Interviewer: The target is the RWP-RK domain-containing protein from Artemisia annua: MEYSKRTIKQYFHMPIKQAAKELNVGIATLTCNCRNVGIHRWPYRKLKSIQTLIDYLQVENGGAQPEKNKREILKELKEEKRQMEENPNIQLAITTRQFSQCHFKAMYEK

The starting nanobody, numbered sequentially like the target, is: QVQLQESGGGLVQAGGSLRLSCAASGSIGDDDIVGWYRQAPGKQREFVAISADDIIAYAGSVKGRFTISRDNAKNTVYLQMNSLEPEDTAVYYCNVVMNGKNYWGQGTQVTVSA

This is the structural model for those sequences.
């Protein structure tokens, strides 16, 4: 049995093993189905980590007005979550930058 | 009860670099939240960077200049700060969230001179 990408996306909020059980297929069958529809990474762990950060930052807003930096990053995290749900193969824009990617003001003065 | 101790702060000229360290007395797991916040005189504490697992987010004002990292084998969180500006002058606080509990360090002063 082969499911559409749209159907499979509904299960991204759970581990792939649980998704396979709910879809009534073996894990290997679901993995092959994912590859065939262009899903190369099961995104559950990354979506969970993004949601964990969102939940943490929202709890820290106990007052009426969150700081500007928190509001901006909450918007970015929610958008990255949406993009990951739509295309789980993407590299998140908020992932770790390489140390060599940092900009040094002294190296570039003008 | 986890204790956090920041180090690596100091006085640096604009354009310079500093690396902050935050030593934890307990084990930090890969999925625990680690972060850095800062507070300038007369201002509210503000977000700088956070990480859980391999997901990292930065405040817009430090993106591209600062890098959060961690060495869980050493129970240490780092903040590499490059291209420092006078506006980065603040007390920097380490934050770790584990087992639903929020832990803060005492802070380390960073001063960037023009």
């Amino acid at each position: 049995m082969e499911y559409s990408k749209r159907t499979i996306k509904q299960y991204f909020h759970m581990p792939i093993k649980q998704a396979a059980k709910e879809l009534n297929v073996g894990i290997a069958t679901l993995t092959c189905n994912c590859r065939n529809v262009g899903i190369h990474r099961w995104p559950y762990r990354k979506l969970k980590s993004i949601q964990t950060l969102i939940d943490y930052l929202q709890v820290e807003n106990g007052g009426a007005q969150p700081e500007k930096n928190k509001r901006e990053i909450l918007k970015e995290l929610k958008e990255e979550k949406r993009q990951m749900e739509e295309n789980p193969n993407i590299q998140l824009a908020i992932t770790t930058r390489q140390f060599s990617q940092c900009h040094f003001k002294a190296m570039y003065e003008k | 009860q986890v204790q956090l101790q920041e180090s690596g702060g100091g006085l640096v000229q604009a354009g310079g670099s500093l690396r902050l360290s935050c030593a934890a007395s307990g084990s930090i797991g890969d999925d625990d939240i680690v972060g850095w916040y800062r507070q300038a005189p007369g201002k509210q504490r503000e977000f700088v960077a956070i990480s859980a697992d391999d997901i990292i987010a930065y405040a817009g004002s430090v993106k591209g200049r600062f890098t959060i990292s961690r060495d869980n084998a050493k129970n240490t969180v780092y903040l590499q700060m490059n291209s420092l500006e006078p506006e980065d002058t603040a007390v920097y606080y380490c934050n770790v969230v584990m087992n639903g509990k929020n832990y803060w360090g005492q802070g380390t002063q960073v001063t960037v001179s023009a």

Designer: All structures and binding effects here are computed predictions, with no experimental measurements behind them.

Interviewer: The first round changes the binder's Ile55 to Pro. That CDR2 isoleucine rests against the target's Ser49, Ile50 and Leu53. What happens?

Designer: It comes out far behind the starting design in the prediction, with no reliable binding arrangement. Proline restricts the backbone and lacks an amide hydrogen, so it may distort the loop.

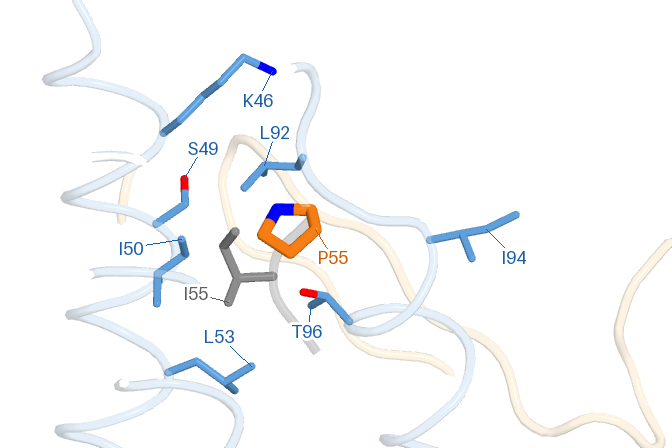
Ile55 to Pro near the target's Ser49, Ile50 and Leu53, with the old side chain gray, the new one orange and target residues blue. These views use one predicted model apiece and draw its polar contacts as dashes; the description keeps to bonds found in a majority of the models.

Interviewer: What about Ile33 to Tyr, in CDR1? The isoleucine lies against the target's Thr52, Leu53 and Tyr56.

Designer: That is predicted to diminish binding sharply, and the complex becomes uncertain. A large aromatic ring probably cannot fit where the compact isoleucine meets the helix.

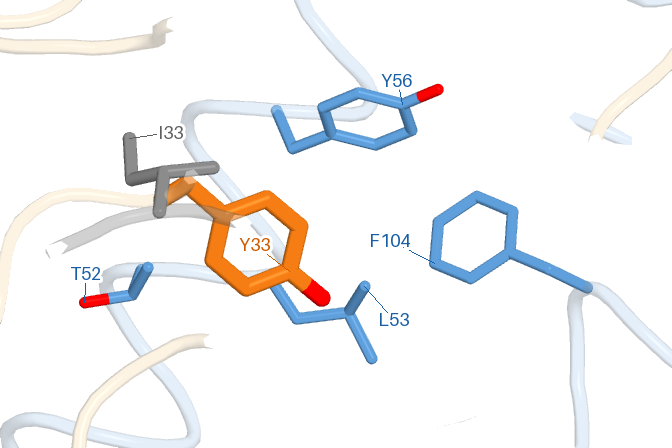
Ile33 to Tyr beside the target's Thr52, Leu53 and Tyr56.

Interviewer: Next come Ile33 to Val and Ile50 to Glu together. The binder's Ile50, in CDR2, contacts the target's Leu53 and Leu57.

Designer: The pair scores far below the start and has no dependable placement. Burying a charge against leucines is likely costly, though the shorter valine could also contribute.

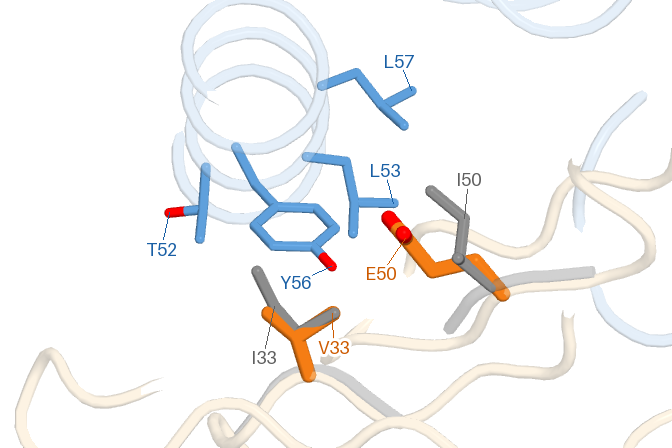
Ile33 to Val and Ile50 to Glu, overlaid on the earlier pose, with the target's Thr52, Leu53, Tyr56 and Leu57.

Interviewer: And Ile50 to Leu with Asn102 to Gly? That CDR3 asparagine only grazes the target's Tyr56 and Glu60.

Designer: This is expected to be a weaker binder, again without a settled orientation. Leucine branches differently and glycine loosens the backbone; either might be responsible.

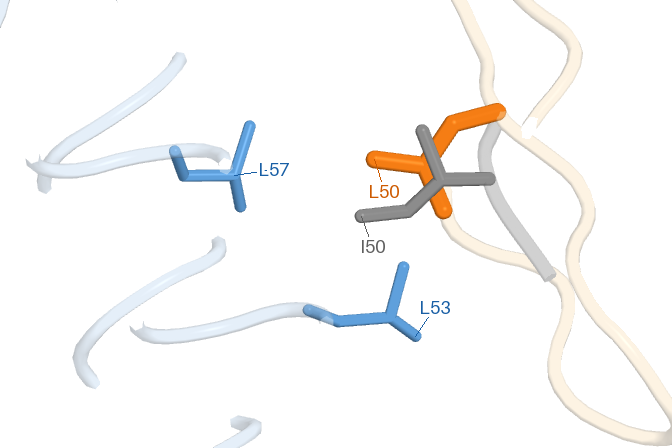
Ile50 to Leu near the target's Leu53 and Leu57.

Interviewer: Now Ile33 to Arg and Ala52 to Lys. Like Ile33, this CDR2 alanine touches the target's Leu53.

Designer: Together they are predicted to be very harmful, leaving no trustworthy complex. Long, charged side chains presumably suit this close, hydrophobic contact poorly.

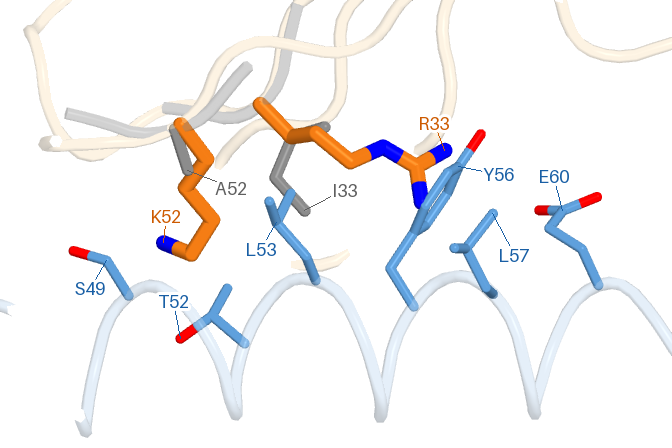
Ile33 to Arg and Ala52 to Lys, overlaid on the earlier pose, with the target's Thr52, Leu53 and Tyr56.

Interviewer: How about Asp53 to Tyr with Tyr58 to Phe, both in CDR2? The aspartate forms a salt bridge with the target's Arg45, while Tyr58 brushes its Ile73.

Designer: The variant comes out far behind in the prediction, and its position is unresolved. Losing the charge pair is a plausible cause, but neither replacement is isolated.

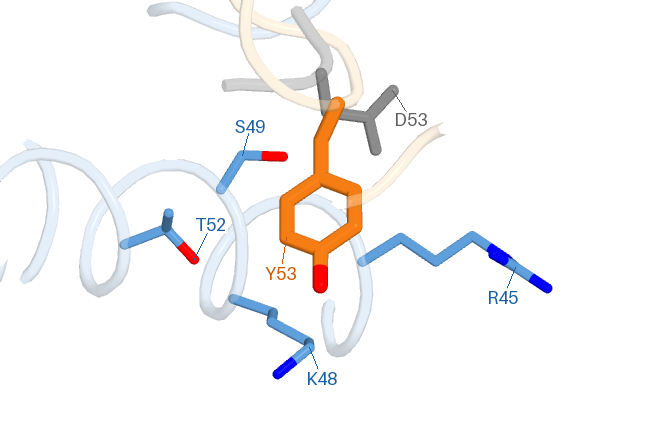
Asp53 to Tyr near the target's Arg45, Lys48 and Ser49.

Interviewer: What does Asn102 to Asp do alone, given the asparagine's faint contact with the target's Tyr56 and Glu60?

Designer: It is predicted to boost binding and becomes the best design so far. The nanobody shifts, and Asp102 both presses against Tyr56 and hydrogen-bonds to it. A carboxylate is a good acceptor for a tyrosine hydroxyl, which may explain the gain.

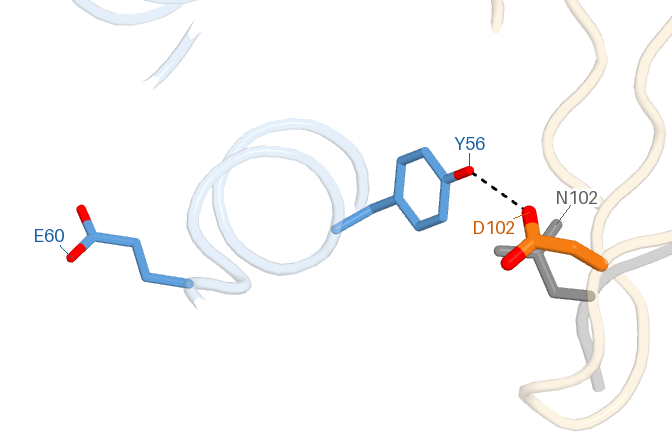
Asn102 to Asp with the target's Tyr56 and Glu60.

Interviewer: On that design, take Asp53 to Glu and Asn95 to Gly. Asp53 pairs with the target's Arg45 and hydrogen-bonds to its Ser49; Asn95, in CDR3, hardly reaches Tyr56.

Designer: That scores far below the best design so far, with no convincing fit. Glutamate keeps the charge, so either its extra length matters or glycine unsettles CDR3, or both.

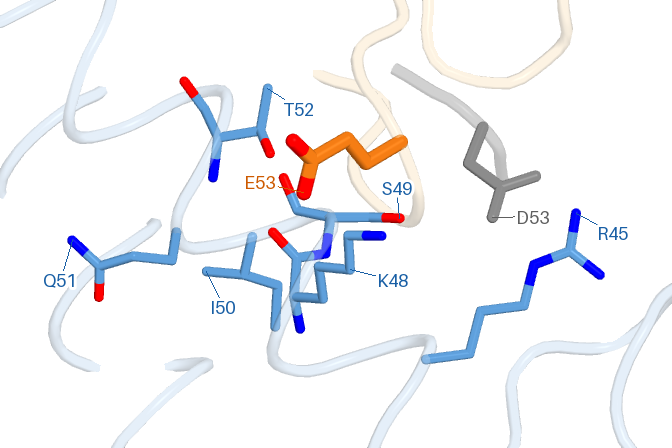
Asp53 to Glu, overlaid on the earlier pose, near the target's Arg45 and Ser49.

Interviewer: Then Ile55 to Val with Ala57 to Lys, both in CDR2? Ile55 touches the target's Ser49, Ile50 and Leu53, and Ala57 touches Ile73.

Designer: This is expected to be a stronger binder, and both replacements carry forward. Val55 keeps those contacts and adds the target's Lys46. Lys57 lies along Ile73 and Leu77 and forms salt bridges with Glu76 and Glu80. Elsewhere, the binder's Asp30 and Asp31 pair with Arg45 and Lys48, while its Ile50 loses Leu57. Lysine's greasy stem and charged tip seem well matched to that helix, though the credit cannot be divided.

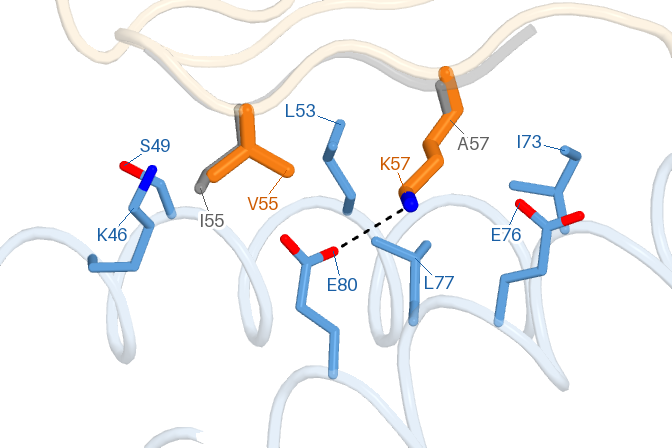
Ile55 to Val and Ala57 to Lys with the target's Lys46, Ser49, Leu53, Ile73, Glu76, Leu77 and Glu80.

Interviewer: What about Asp30 to Trp, in CDR1, where the aspartate now pairs with the target's Arg45?

Designer: It is predicted to be harmless but no real help, so Asp30 stays. Tryptophan leans on Arg45 and Lys48, and the binder's Ala52 gains contact with Ser49. The packing may offset the lost salt bridge, or that bridge may matter little.

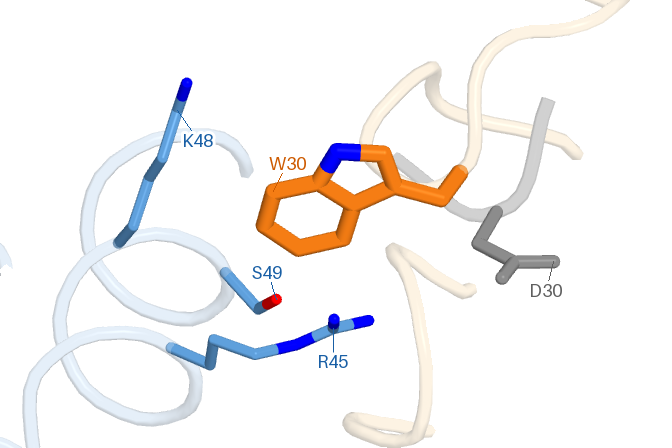
Asp30 to Trp beside the target's Arg45, Lys48 and Ser49.

Interviewer: Next are Ile33 to Thr and Asp53 to Leu. The old residues meet the target's Thr52, Leu53 and Tyr56, and its Arg45, respectively.

Designer: Predicted binding diminishes greatly, and no clear docking emerges. A polar group enters a hydrophobic contact while a charge pair disappears, and either could hurt.

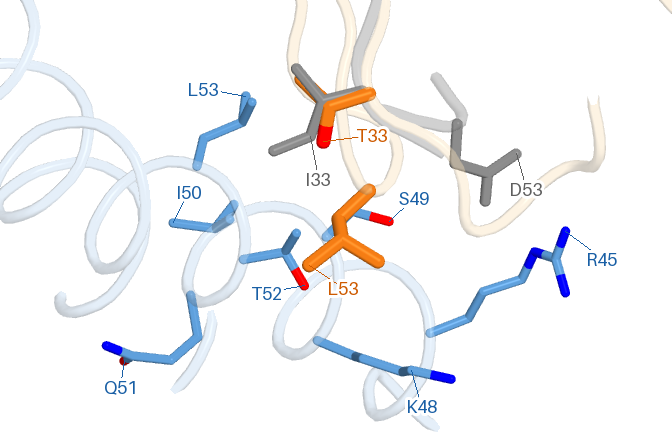
Ile33 to Thr and Asp53 to Leu, overlaid on the earlier pose, with the target's Arg45, Ser49, Thr52 and Leu53.

Interviewer: And Asp53 to Met with Val97 to Ala? Asp53 pairs with the target's Arg45, and Val97, in CDR3, sits against Tyr56.

Designer: They score below the best design so far. Met53 rests on Arg45 and Ser49, and Ala97 still touches Tyr56. The binder's Glu46 gains a salt bridge to Lys68 and its Phe47 reaches Leu57, but Asp30 and Asp54 lose their bridges to Arg45 and Lys46. Weaker charge pairing at that basic patch may outweigh the gains.

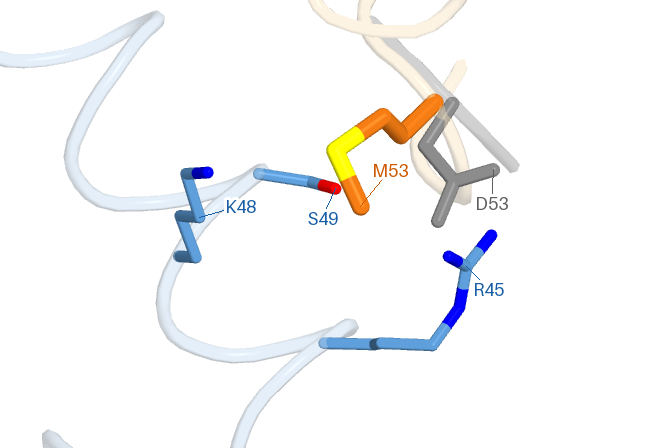
Asp53 to Met near the target's Arg45, Lys48 and Ser49.

Interviewer: Now Asp53 to Tyr with Asp102 to Glu. One aspartate pairs with the target's Arg45; the other packs and hydrogen-bonds with Tyr56.

Designer: The result is expected to be a much weaker binder, with no reliable geometry. It echoes the earlier round with Tyr53, so that replacement is the suspect, and we learn little about Glu102.

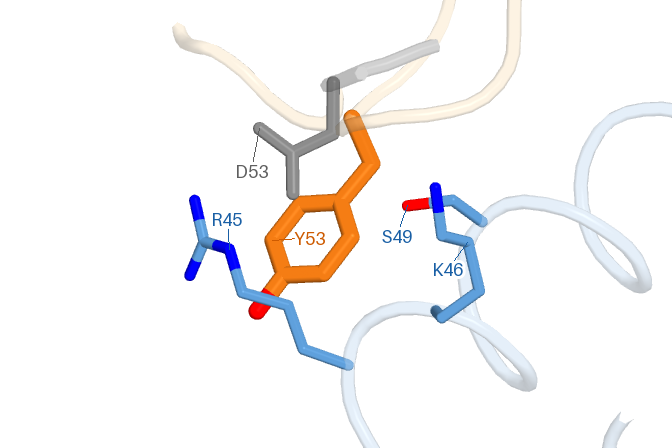
Asp53 to Tyr, overlaid on the earlier pose, with the target's Arg45, Lys46 and Ser49.

Interviewer: What of Asn95 to His with Asp102 to Ala? Asn95 skims the target's Tyr56, while Asp102 hydrogen-bonds to it.

Designer: The prediction comes out about level, so neither is kept. Ala102 makes no lasting contact, but His95 packs and hydrogen-bonds with Tyr56. The binder's Tyr37 also bonds to Tyr56 and touches Lys70, and its Phe47 backbone bonds to Glu67, while Asp30 loses Arg45. Other partners for Tyr56 can apparently stand in for Asp102.

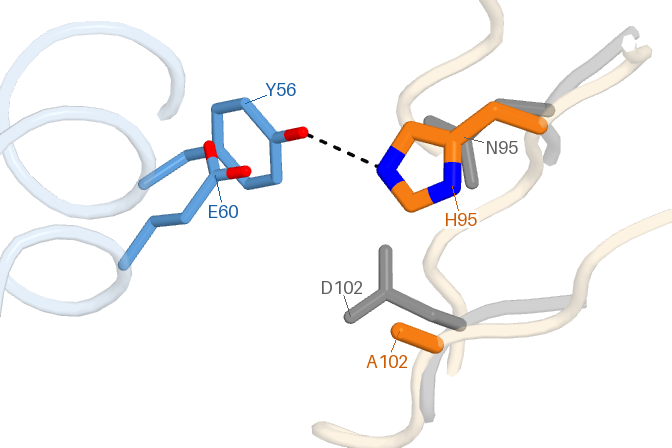
Asn95 to His and Asp102 to Ala with the target's Tyr56 and Glu60.

Interviewer: How do Asp31 to Glu and Ser51 to Arg fare? Asp31, in CDR1, pairs with the target's Lys48, and Ser51, in CDR2, scarcely touches Leu53.

Designer: They come out ahead in the prediction, giving a new best design so far. Glu31 keeps the Lys48 bridge, Arg51 remains marginal at Leu53, and the binder's Asp30 loses Arg45. These contacts do not explain the improvement.

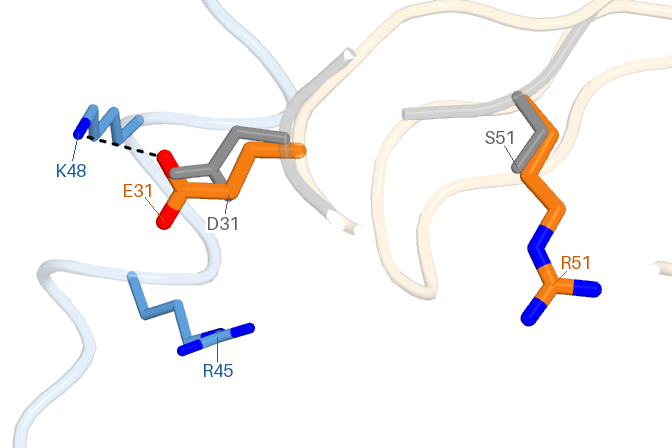
Asp31 to Glu and Ser51 to Arg with the target's Arg45 and Lys48.

Interviewer: And Asp54 to Glu with Lys57 to Asn? Asp54, in CDR2, touches and pairs with the target's Lys46. Lys57 lies on Ile73 and Leu77 and pairs with Glu80.

Designer: That combination is predicted to be harmful. Both new residues keep the packing but lose the salt bridges. The binder's Glu31 also loses Lys48, although Asp30 regains Arg45, and Tyr37 and Glu46 reach the target's Pro66 and Lys68. The net loss of charge pairing probably explains the decline.

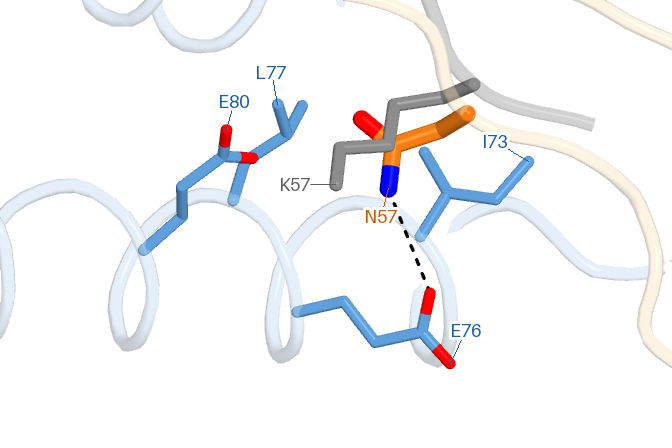
Lys57 to Asn with the target's Ile73, Glu76, Leu77 and Glu80.

Interviewer: Which design is best overall?

Designer: The one combining Asp31 to Glu, Ser51 to Arg, Ile55 to Val, Ala57 to Lys and Asn102 to Asp. It scores far above the start, with a confidently predicted interface: QVQLQESGGGLVQAGGSLRLSCAASGSIGDEDIVGWYRQAPGKQREFVAIRADDVIKYAGSVKGRFTISRDNAKNTVYLQMNSLEPEDTAVYYCNVVMNGKDYWGQGTQVTVSA

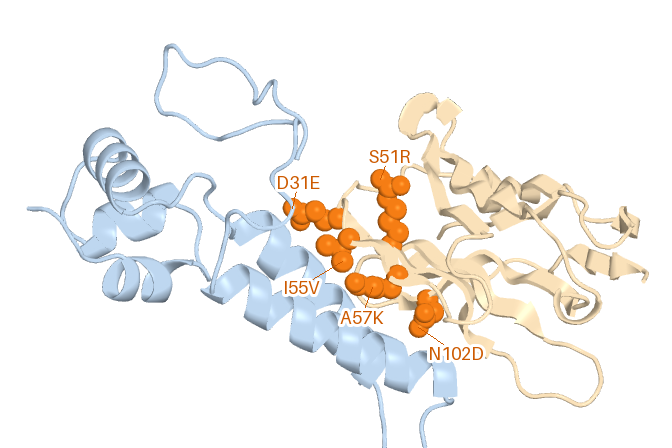
The final complex, with the target pale blue, the binder pale orange and side chains that differ from the start as orange spheres.

Interviewer: So what does this target want from a binder?

Designer: The predictions favor compact hydrophobic residues around the target's Leu53: the binder's Ile33, Ile50, Ala52 and Val55. They favor acids facing the basic patch, with Asp53 at Arg45, Asp54 at Lys46 and Glu31 at Lys48. The target's Tyr56 suits hydrogen-bond partners and packing, supplied by Asn95, Asp102 and Val97.

Toward the other helix, the binder's Lys57 spans Ile73 and Leu77 to reach Glu80, while framework Lys63 pairs with Glu76 and Phe47 rests on Asn69 and Ile73.

The predictions argue against proline at binder position 55 and tyrosine at 33. Charges in the hydrophobic center and replacements of Asp53 also look unfavorable, although that evidence comes entirely from paired replacements.